# Substitutions in a minibinder against RNA 3'-terminal phosphate cyclase

The target is a bacterial RNA 3'-terminal phosphate cyclase.

Target sequence: MTDSIHIDGSRGEGGGQIIRSSLALSMVTGRPVVIDNIRAGREKPGLARQHLTAVNASAEISGAAVTGAAVGSRALTFAPGEVRSGEYWFSIGTAGSATLVLQTVLPALLLADMPSTLILEGGTHNPWAPPIDFLREAYLPLVNRMGPHVAVELDRCGFFPAGGGRFRVQIQPARSLAGFDLCERGEIVARRARILLSNLPEHIARRELETIRDRLGWVKDECRIELVASAGPGNAVLLAVESEHVAEVFSSIGKQGVKAERVAQIAAKEVREYLDSGVPIGPHLADQLLLPLGISAWQKPEPQSANQTRRRGGSFRTNPLTAHSTTHIDLLRQFLGITIDVEDSPDGKSCLVRVGLPNS

Starting binder sequence: SDDDWDADDEELPESWNEDDMDDEELINSFLMMIRYFERLIKKYKGRDPEKYEHAKEVYERFLKAFREFMREVEEL

Computed backbone of the complex, before any changes:
Amino acid sequence: MTDSIHIDGSRGEGGGQIIRSSLALSMVTGRPVVIDNIRAGREKPGLARQHLTAVNASAEISGAAVTGAAVGSRALTFAPGEVRSGEYWFSIGTAGSATLVLQTVLPALLLADMPSTLILEGGTHNPWAPPIDFLREAYLPLVNRMGPHVAVELDRCGFFPAGGGRFRVQIQPARSLAGFDLCERGEIVARRARILLSNLPEHIARRELETIRDRLGWVKDECRIELVASAGPGNAVLLAVESEHVAEVFSSIGKQGVKAERVAQIAAKEVREYLDSGVPIGPHLADQLLLPLGISAWQKPEPQSANQTRRRGGSFRTNPLTAHSTTHIDLLRQFLGITIDVEDSPDGKSCLVRVGLPNS
Amino acid sequence: SDDDWDADDEELPESWNEDDMDDEELINSFLMMIRYFERLIKKYKGRDPEKYEHAKEVYERFLKAFREFMREVEEL
Repeated sequence: MTDSIHIDGSRGEGGGQIIRSSLALSMVTGRPVVIDNIRAGREKPGLARQHLTAVNASAEISGAAVTGAAVGSRALTFAPGEVRSGEYWFSIGTAGSATLVLQTVLPALLLADMPSTLILEGGTHNPWAPPIDFLREAYLPLVNRMGPHVAVELDRCGFFPAGGGRFRVQIQPARSLAGFDLCERGEIVARRARILLSNLPEHIARRELETIRDRLGWVKDECRIELVASAGPGNAVLLAVESEHVAEVFSSIGKQGVKAERVAQIAAKEVREYLDSGVPIGPHLADQLLLPLGISAWQKPEPQSANQTRRRGGSFRTNPLTAHSTTHIDLLRQFLGITIDVEDSPDGKSCLVRVGLPNS
Repeated sequence: SDDDWDADDEELPESWNEDDMDDEELINSFLMMIRYFERLIKKYKGRDPEKYEHAKEVYERFLKAFREFMREVEEL
């Protein structure tokens, strides 16, 4: 109790990110957490069903003692035991995102003693959540530079609200995370547009592809329509920009009542802004990197390897930070006691994020 | 108009901030899907047996999922 961390669940954006990242950090640090005021500023405060899936998965891998794990609860206590590597199967209910559950449990399993294998079932392409393609093609490659090796195999797409997707994750852990600096994007080496369609008329995907080609000037060989199997209807626009030093993925999930052209225009706009900015890291990837870089900065130096000193923490250039990212930074500062510095560019159109300064 | 998944000109939020939908938003998402497949069933009945049967199968799956979801919401 006296070594617990108290988190105000209404701080910053006051949403699910605070909950999921607090669980991940609690498992990584071994420190119990008490979260109160859960989503106090939202129209329907307290834990939602999807938050419970993250709590339950975290409790399973860590043997945690948990109180307050119920829909509507405004307070949660989570006291982890030892995180256990192993084989886990998480089935997420109707409308739930399996990718958010992965993000919750992965940090602890990256640092476990032995390899882990996960099977996750549920949404893979839900609105408001990272699609599995982003995690596999943008985020995890950067995590894999840090020492661990994580591989994802997508078995079936799961679209909102039916869900029913499935992917498998193989995790080779590392004792510690080596940081990196990513301040330059380098030259573009490939562009790829993928339009996913399941149980919907094909003209939706054709109109999206035409819009992408019109808005970005990408050529036919760079674009494809994929008719995919899924439990229900679904549509996603996935735009990848592969550069010398980083790959980024931008996405837009189709929704009934929204014109196909508008779905495509949203993703294309994000790509155009990314390309125009010159930054290596877009806003979503920036938020994702804060946690592993924070862990890297937090872990103690290796005392035995004078010739192989691990880089602790790191830096990257990105777009101006969103409220999502500034909320995440505040949580990391509180949980890990690390320094995170944000330096805006003179024109205000980008920033440099430094996680774990050299003398911290 | 009968094949009009996107006939309306609604806005799509640009937010990708990992916020969860509340129960009202989830209910509306299910109802929109159910209504769409009801229209497809009417469109294909007597015209395209394969699409008609597929639309019915998806419709019944969404109705079952929706009833199960509504039961869970009401238990709170």

All structures and effects on binding described here are computational predictions, not measurements.

## The binder's long loop and the adjoining helices

The first mutant, D22E, leaves computed binding about level with the starting design, which remains the incumbent (the best design so far, on which each mutant is built). The loop aspartate lies against target K44. The longer glutamate keeps that contact and adds a salt bridge to target R39, with no evident benefit.

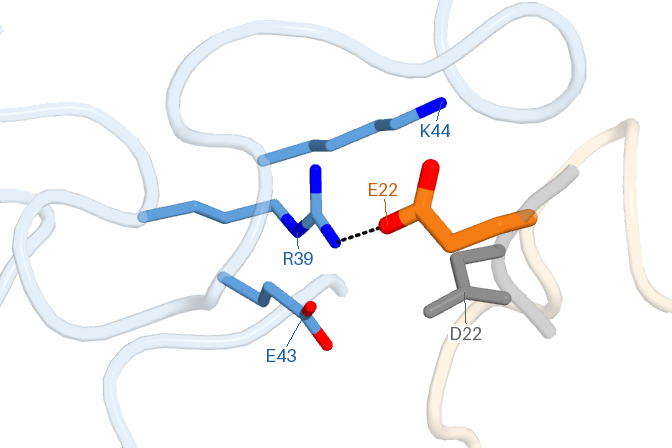
D22E beside target R39, E43 and K44, with the old side chain in gray, the new one in orange and target residues in blue. These views use one predicted model apiece and draw its polar contacts as dashes; the discussion ignores those that don't recur across predictions.

Y36H also makes little difference to computed binding and is set aside. In the first helix, tyrosine rests on target L200, whereas histidine meets target Q256. Either one contact compensates for the other or neither contributes much.

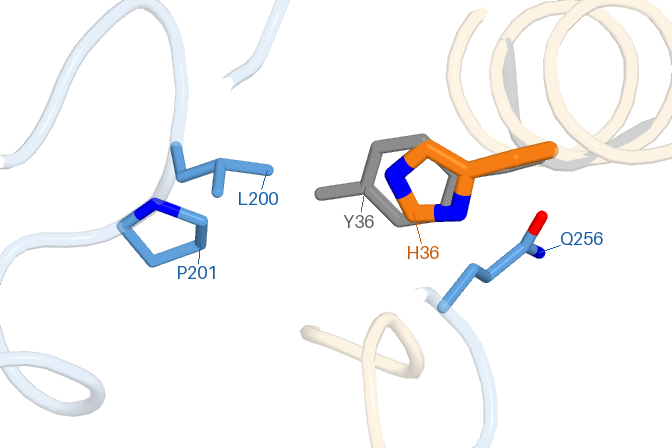
Y36H with target L200, P201 and Q256.

With E18I, F62Y and V73K together, computed binding goes down, and the incumbent stays. Loop residue E18 fits against target L100 and H324, hydrogen-bonds to Q288 and makes a backbone hydrogen bond to R20. Isoleucine loses these but keeps the backbone bond to target W128. In the second helix, Y62 preserves the phenylalanine's contacts, and K73 gives up only a marginal approach to target R49. E18I is therefore the likeliest cause, although no mutant isolates it.

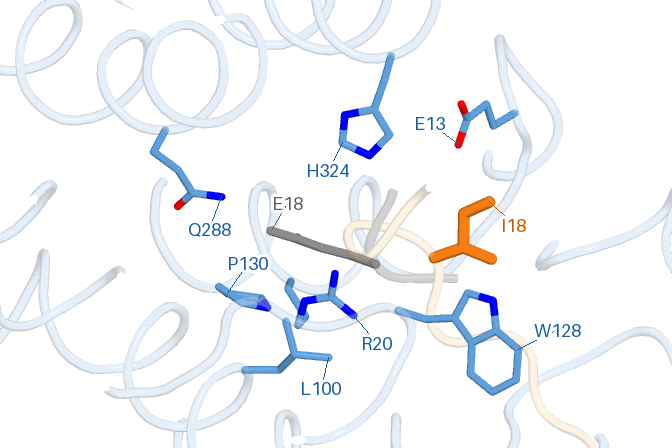
E18I among target E13, R20, L100, W128, P130, Q288 and H324.

Combining E11W, M32S and M33F produces no appreciable change in computed binding, and none is kept. Loop position 11 exchanges a salt bridge with target R262 for packing against it, while position 32 exchanges packing against target Q256 for a hydrogen bond. Phenylalanine at 33 covers target P161 and P233 as methionine does. Each position keeps its partners, which may explain the tolerance.

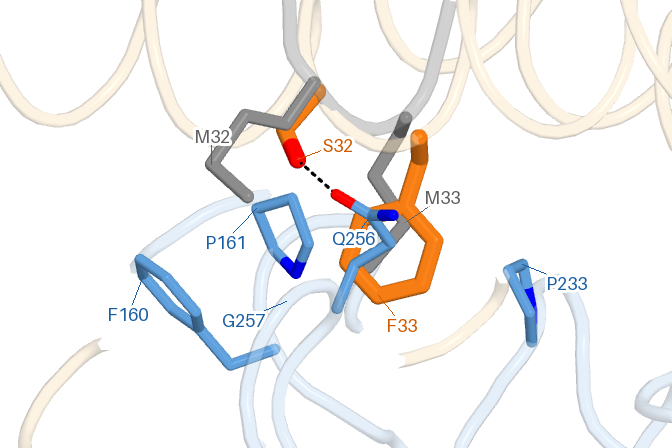
M33F and M32S with target F160, P161, P233, Q256 and G257.

## The interface rim and the acidic N-terminal segment

Computed binding holds steady with E24Y, which is not carried forward. Glutamate and tyrosine at this first-helix position both only graze target K44, so little changes at the interface.

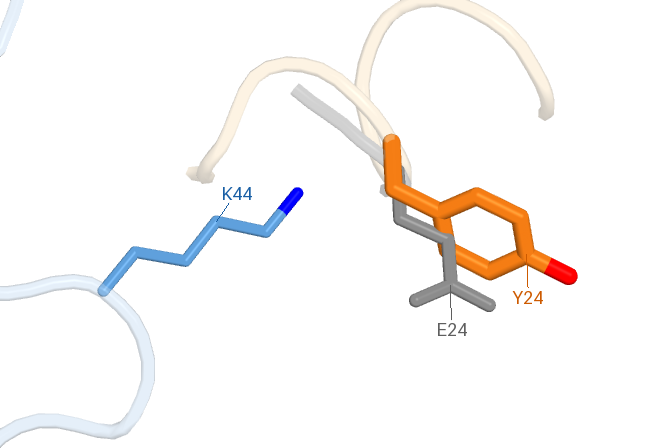
E24Y near target K44.

D8V leaves computed binding much as it is, and the incumbent stands. Both side chains sit at the fringe of target G257, V258 and K259, where the nonpolar valine finds no closer fit than the aspartate.

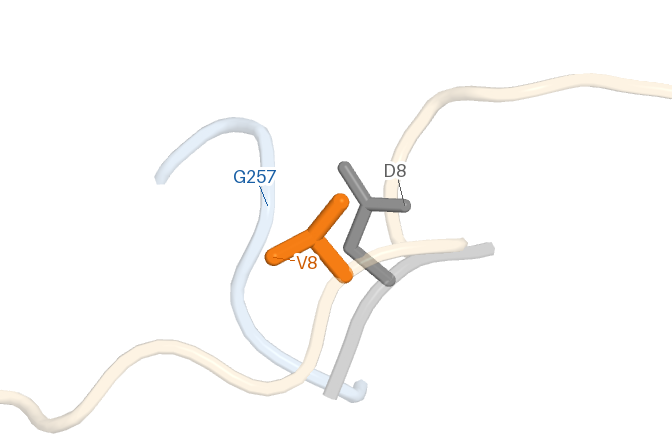
D8V near target G257.

The mutant carrying D9E, Y36N and V73W sends computed binding sharply down and is discarded. In the incumbent, D9 lies along target K259 and pairs with R262, binder Y36 contacts target L200, and binder V73 skims target R49. The mutant cannot be placed reliably on the target, so its contacts offer no explanation. A disturbed salt bridge, lost aromatic packing or crowding by tryptophan could each contribute.

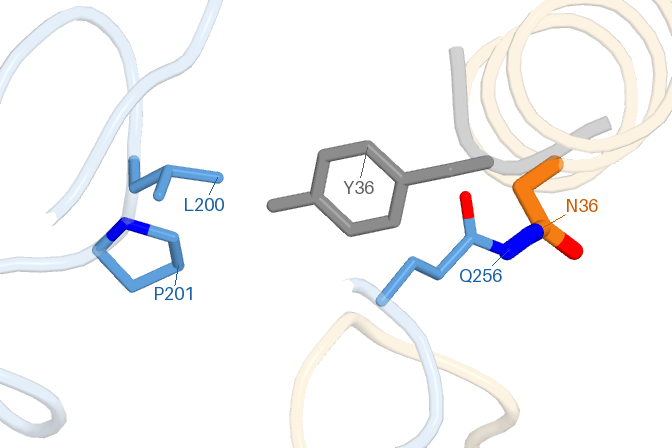
Y36N with target L200, P201 and Q256.

With D8H, computed binding is essentially unchanged. Histidine sits more closely against target G257 than aspartate does, but the added contact brings no clear gain, and the substitution is dropped.

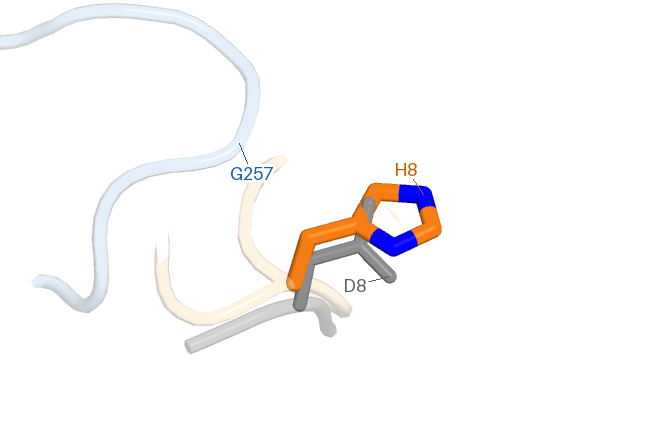
D8H near target G257.

F69V has little effect on computed binding and is not retained. The second-helix phenylalanine only just reaches target R49, and valine makes no consistent target contact. The ring appears dispensable in this background.

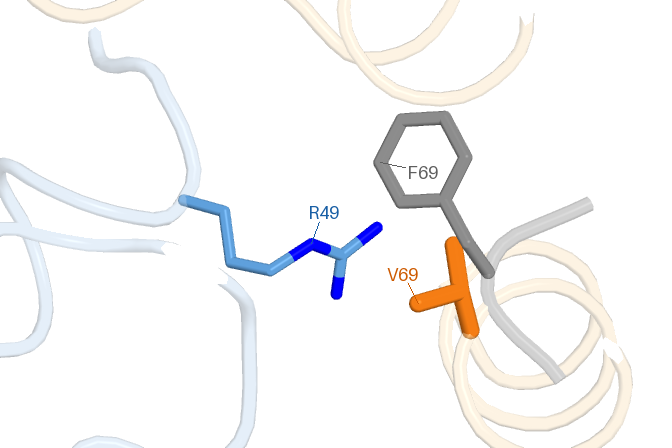
F69V near target R49.

Computed binding also stays level with F30G, leaving the incumbent in place. Glycine removes the ring that rests on target P161, and binder M33 and Y36 lose their contacts with target P161 and L200, respectively. New hydrogen bonds from binder S1 and D3 to target H203 might compensate, but the contacts do not clearly explain the tolerance.

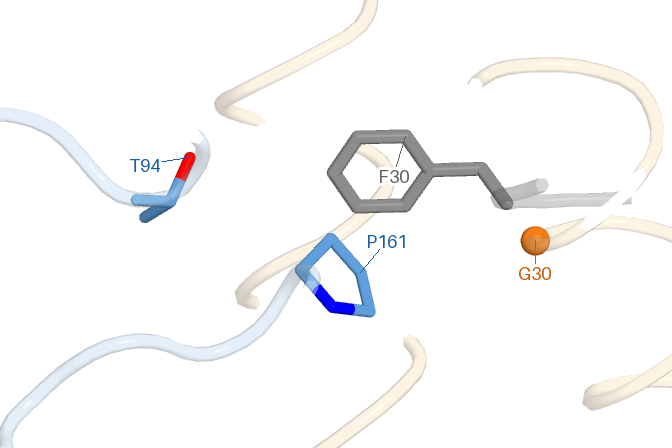
F30G with target T94 and P161.

D8L moves computed binding neither up nor down to any notable degree and is set aside. Like histidine, leucine makes fuller contact with target G257 than aspartate does. Extra side-chain surface at this loop position seems to be worth little.

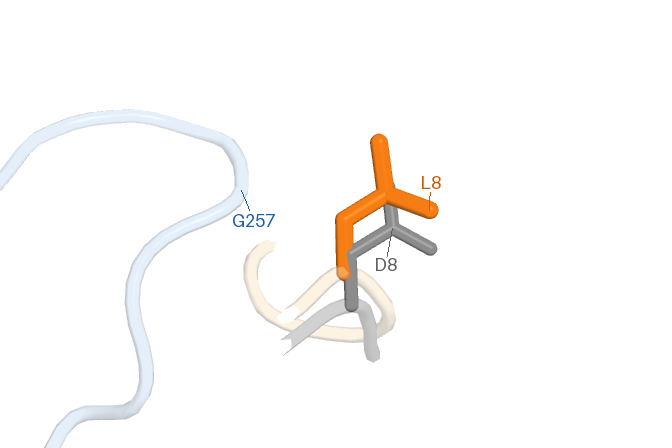
D8L near target G257.

When D6I, D22M and M32H are combined, computed binding goes far down, and the mutant is rejected. No dependable bound arrangement emerges. In the incumbent, loop residue D6 nestles against target I204 and K259, forms a salt bridge with R207 and hydrogen-bonds to the backbone of A260. An isoleucine side chain can make neither polar interaction. Because positions 22 and 32 tolerate other substitutions, D6I is the leading suspect, but D22M and M32H cannot be excluded.

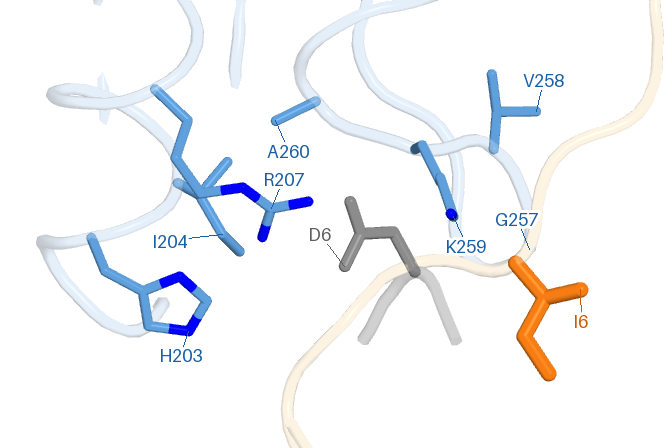
D6I among target H203, I204, R207, G257, V258, K259 and A260.

D8G takes computed binding up, and this mutant becomes the incumbent. Glycine, like aspartate, hardly reaches target G257. Nearby, however, binder E10 gains a salt bridge to target K255, and the backbone of binder E11 gains a hydrogen bond to the same lysine. Valine, histidine and leucine also remove the negative charge without helping, so charge alone is an unlikely explanation. More plausibly, glycine permits backbone angles that let the loop settle against K255. Binder A65 also meets target A162, but it does so with D8V and D8H as well.

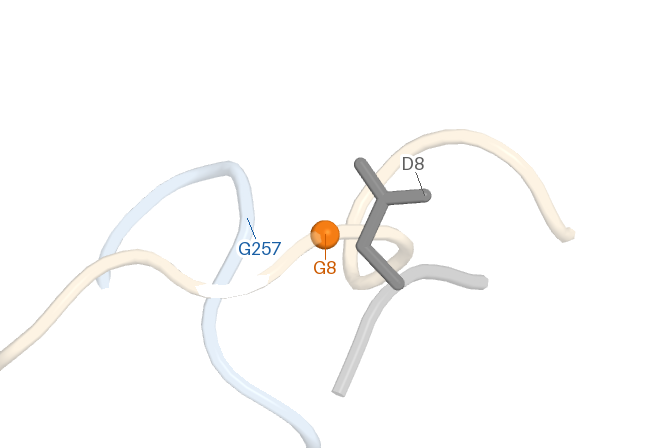
D8G near target G257.

## The target's proline patch and basic residues

On the G8 background, computed binding goes up with M33I, which is carried forward. Both side chains contact target P161 and P233, and binder F30 now also reaches target A162. The branched, less flexible isoleucine may fit this nonpolar patch more snugly. Phenylalanine reaches the same prolines without a gain, hinting that shape matters, although it is tested only alongside other substitutions.

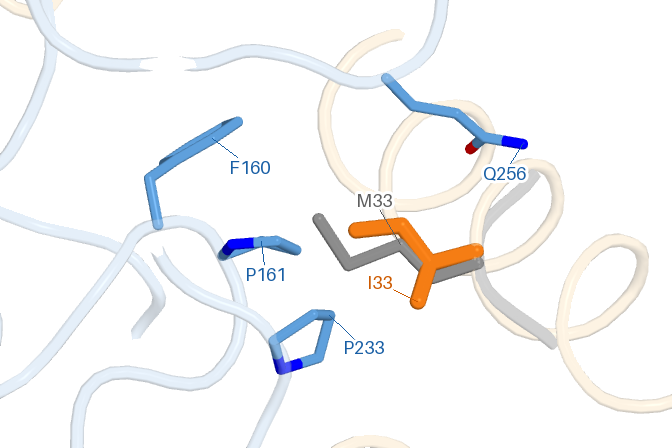
M33I with target F160, P161, P233 and Q256.

Adding D20G, L26V and L76S moves computed binding up, and all three enter the incumbent. Before the change, binder D20 forms salt bridges with target R39 and R42, while glycine only brushes target Q50 and W128. The surrounding loop adjusts: binder E18 gains a salt bridge with target R20, and binder W16 gains a backbone hydrogen bond with target P127 while losing its packing against W128.

In the first helix, V26 keeps the leucine's contacts with target A95 and F160. At the C-terminus, S76 hydrogen-bonds to target R49, which leucine scarcely reaches. A better-seated loop and the new terminal bond are both plausible causes, but their contributions cannot be separated.

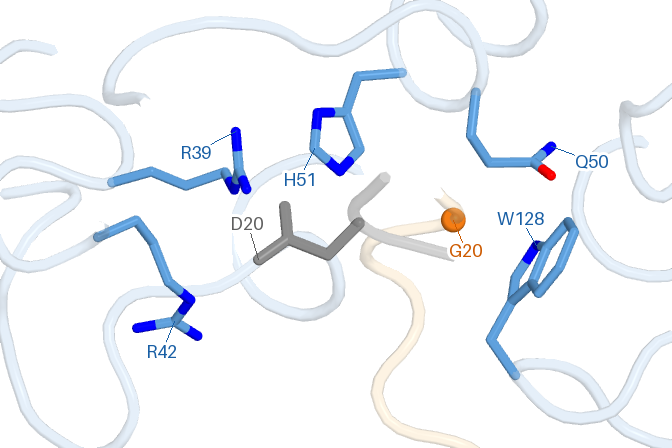
D20G among target R39, R42, Q50, H51 and W128.

E24W leaves computed binding about the same and is not adopted. In this incumbent, E24 forms a salt bridge with target K44, whereas tryptophan makes only glancing contact. The bridge appears expendable, perhaps because binder D22 also pairs with that lysine.

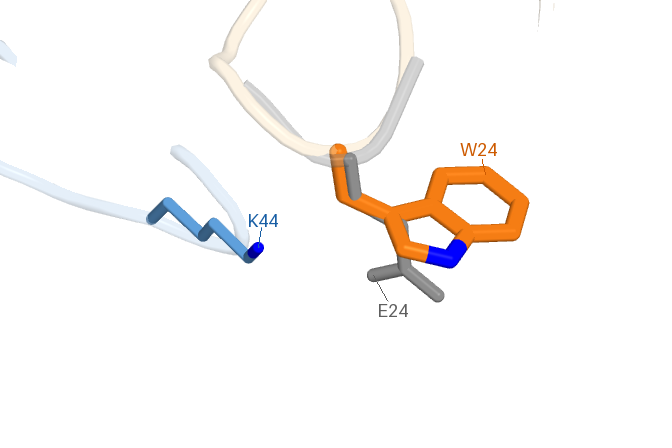
E24W near target K44.

## The interface as a whole

The best design carries D8G, D20G, L26V, M33I and L76S, and its computed binding is far above that of the starting design.

Final binder sequence: SDDDWDAGDEELPESWNEDGMDDEEVINSFLMIIRYFERLIKKYKGRDPEKYEHAKEVYERFLKAFREFMREVEES

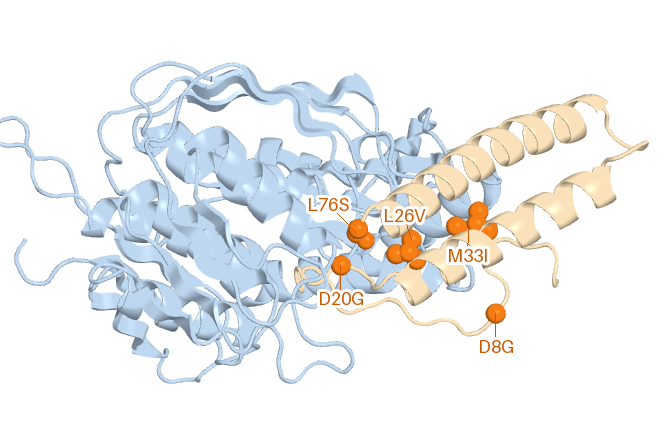
The final complex, with the target in pale blue, the binder in pale orange and side chains that differ from the start as orange spheres.

The predictions favor a long binder loop that combines nonpolar anchors with well-placed acids. Binder W5 lies against target L200 and I204, L12 against target V258, V263 and I266, and W16 against target P130, P131 and F134, although no mutant tests these anchors. Among the acids, binder D6 pairs with target R207, E10 with K255, E18 with R20, and D19 with R39 and R42. Glycine is favored at position 8 and possibly at 20, apparently because it helps neighboring residues engage.

On the helices, the predictions favor a nonpolar face over target F160, P161, A162 and P233, with isoleucine at binder position 33, an aliphatic residue at 26 and an aromatic ring at 62. A small polar residue at 76 can bond to target R49.

Larger side chains at binder positions 8 and 24 bring no predicted gain. The changes to avoid are nonpolar replacements for D6 or E18 and the combination of D9E, Y36N and V73W, bearing in mind that each warning rests on a mutant with several substitutions.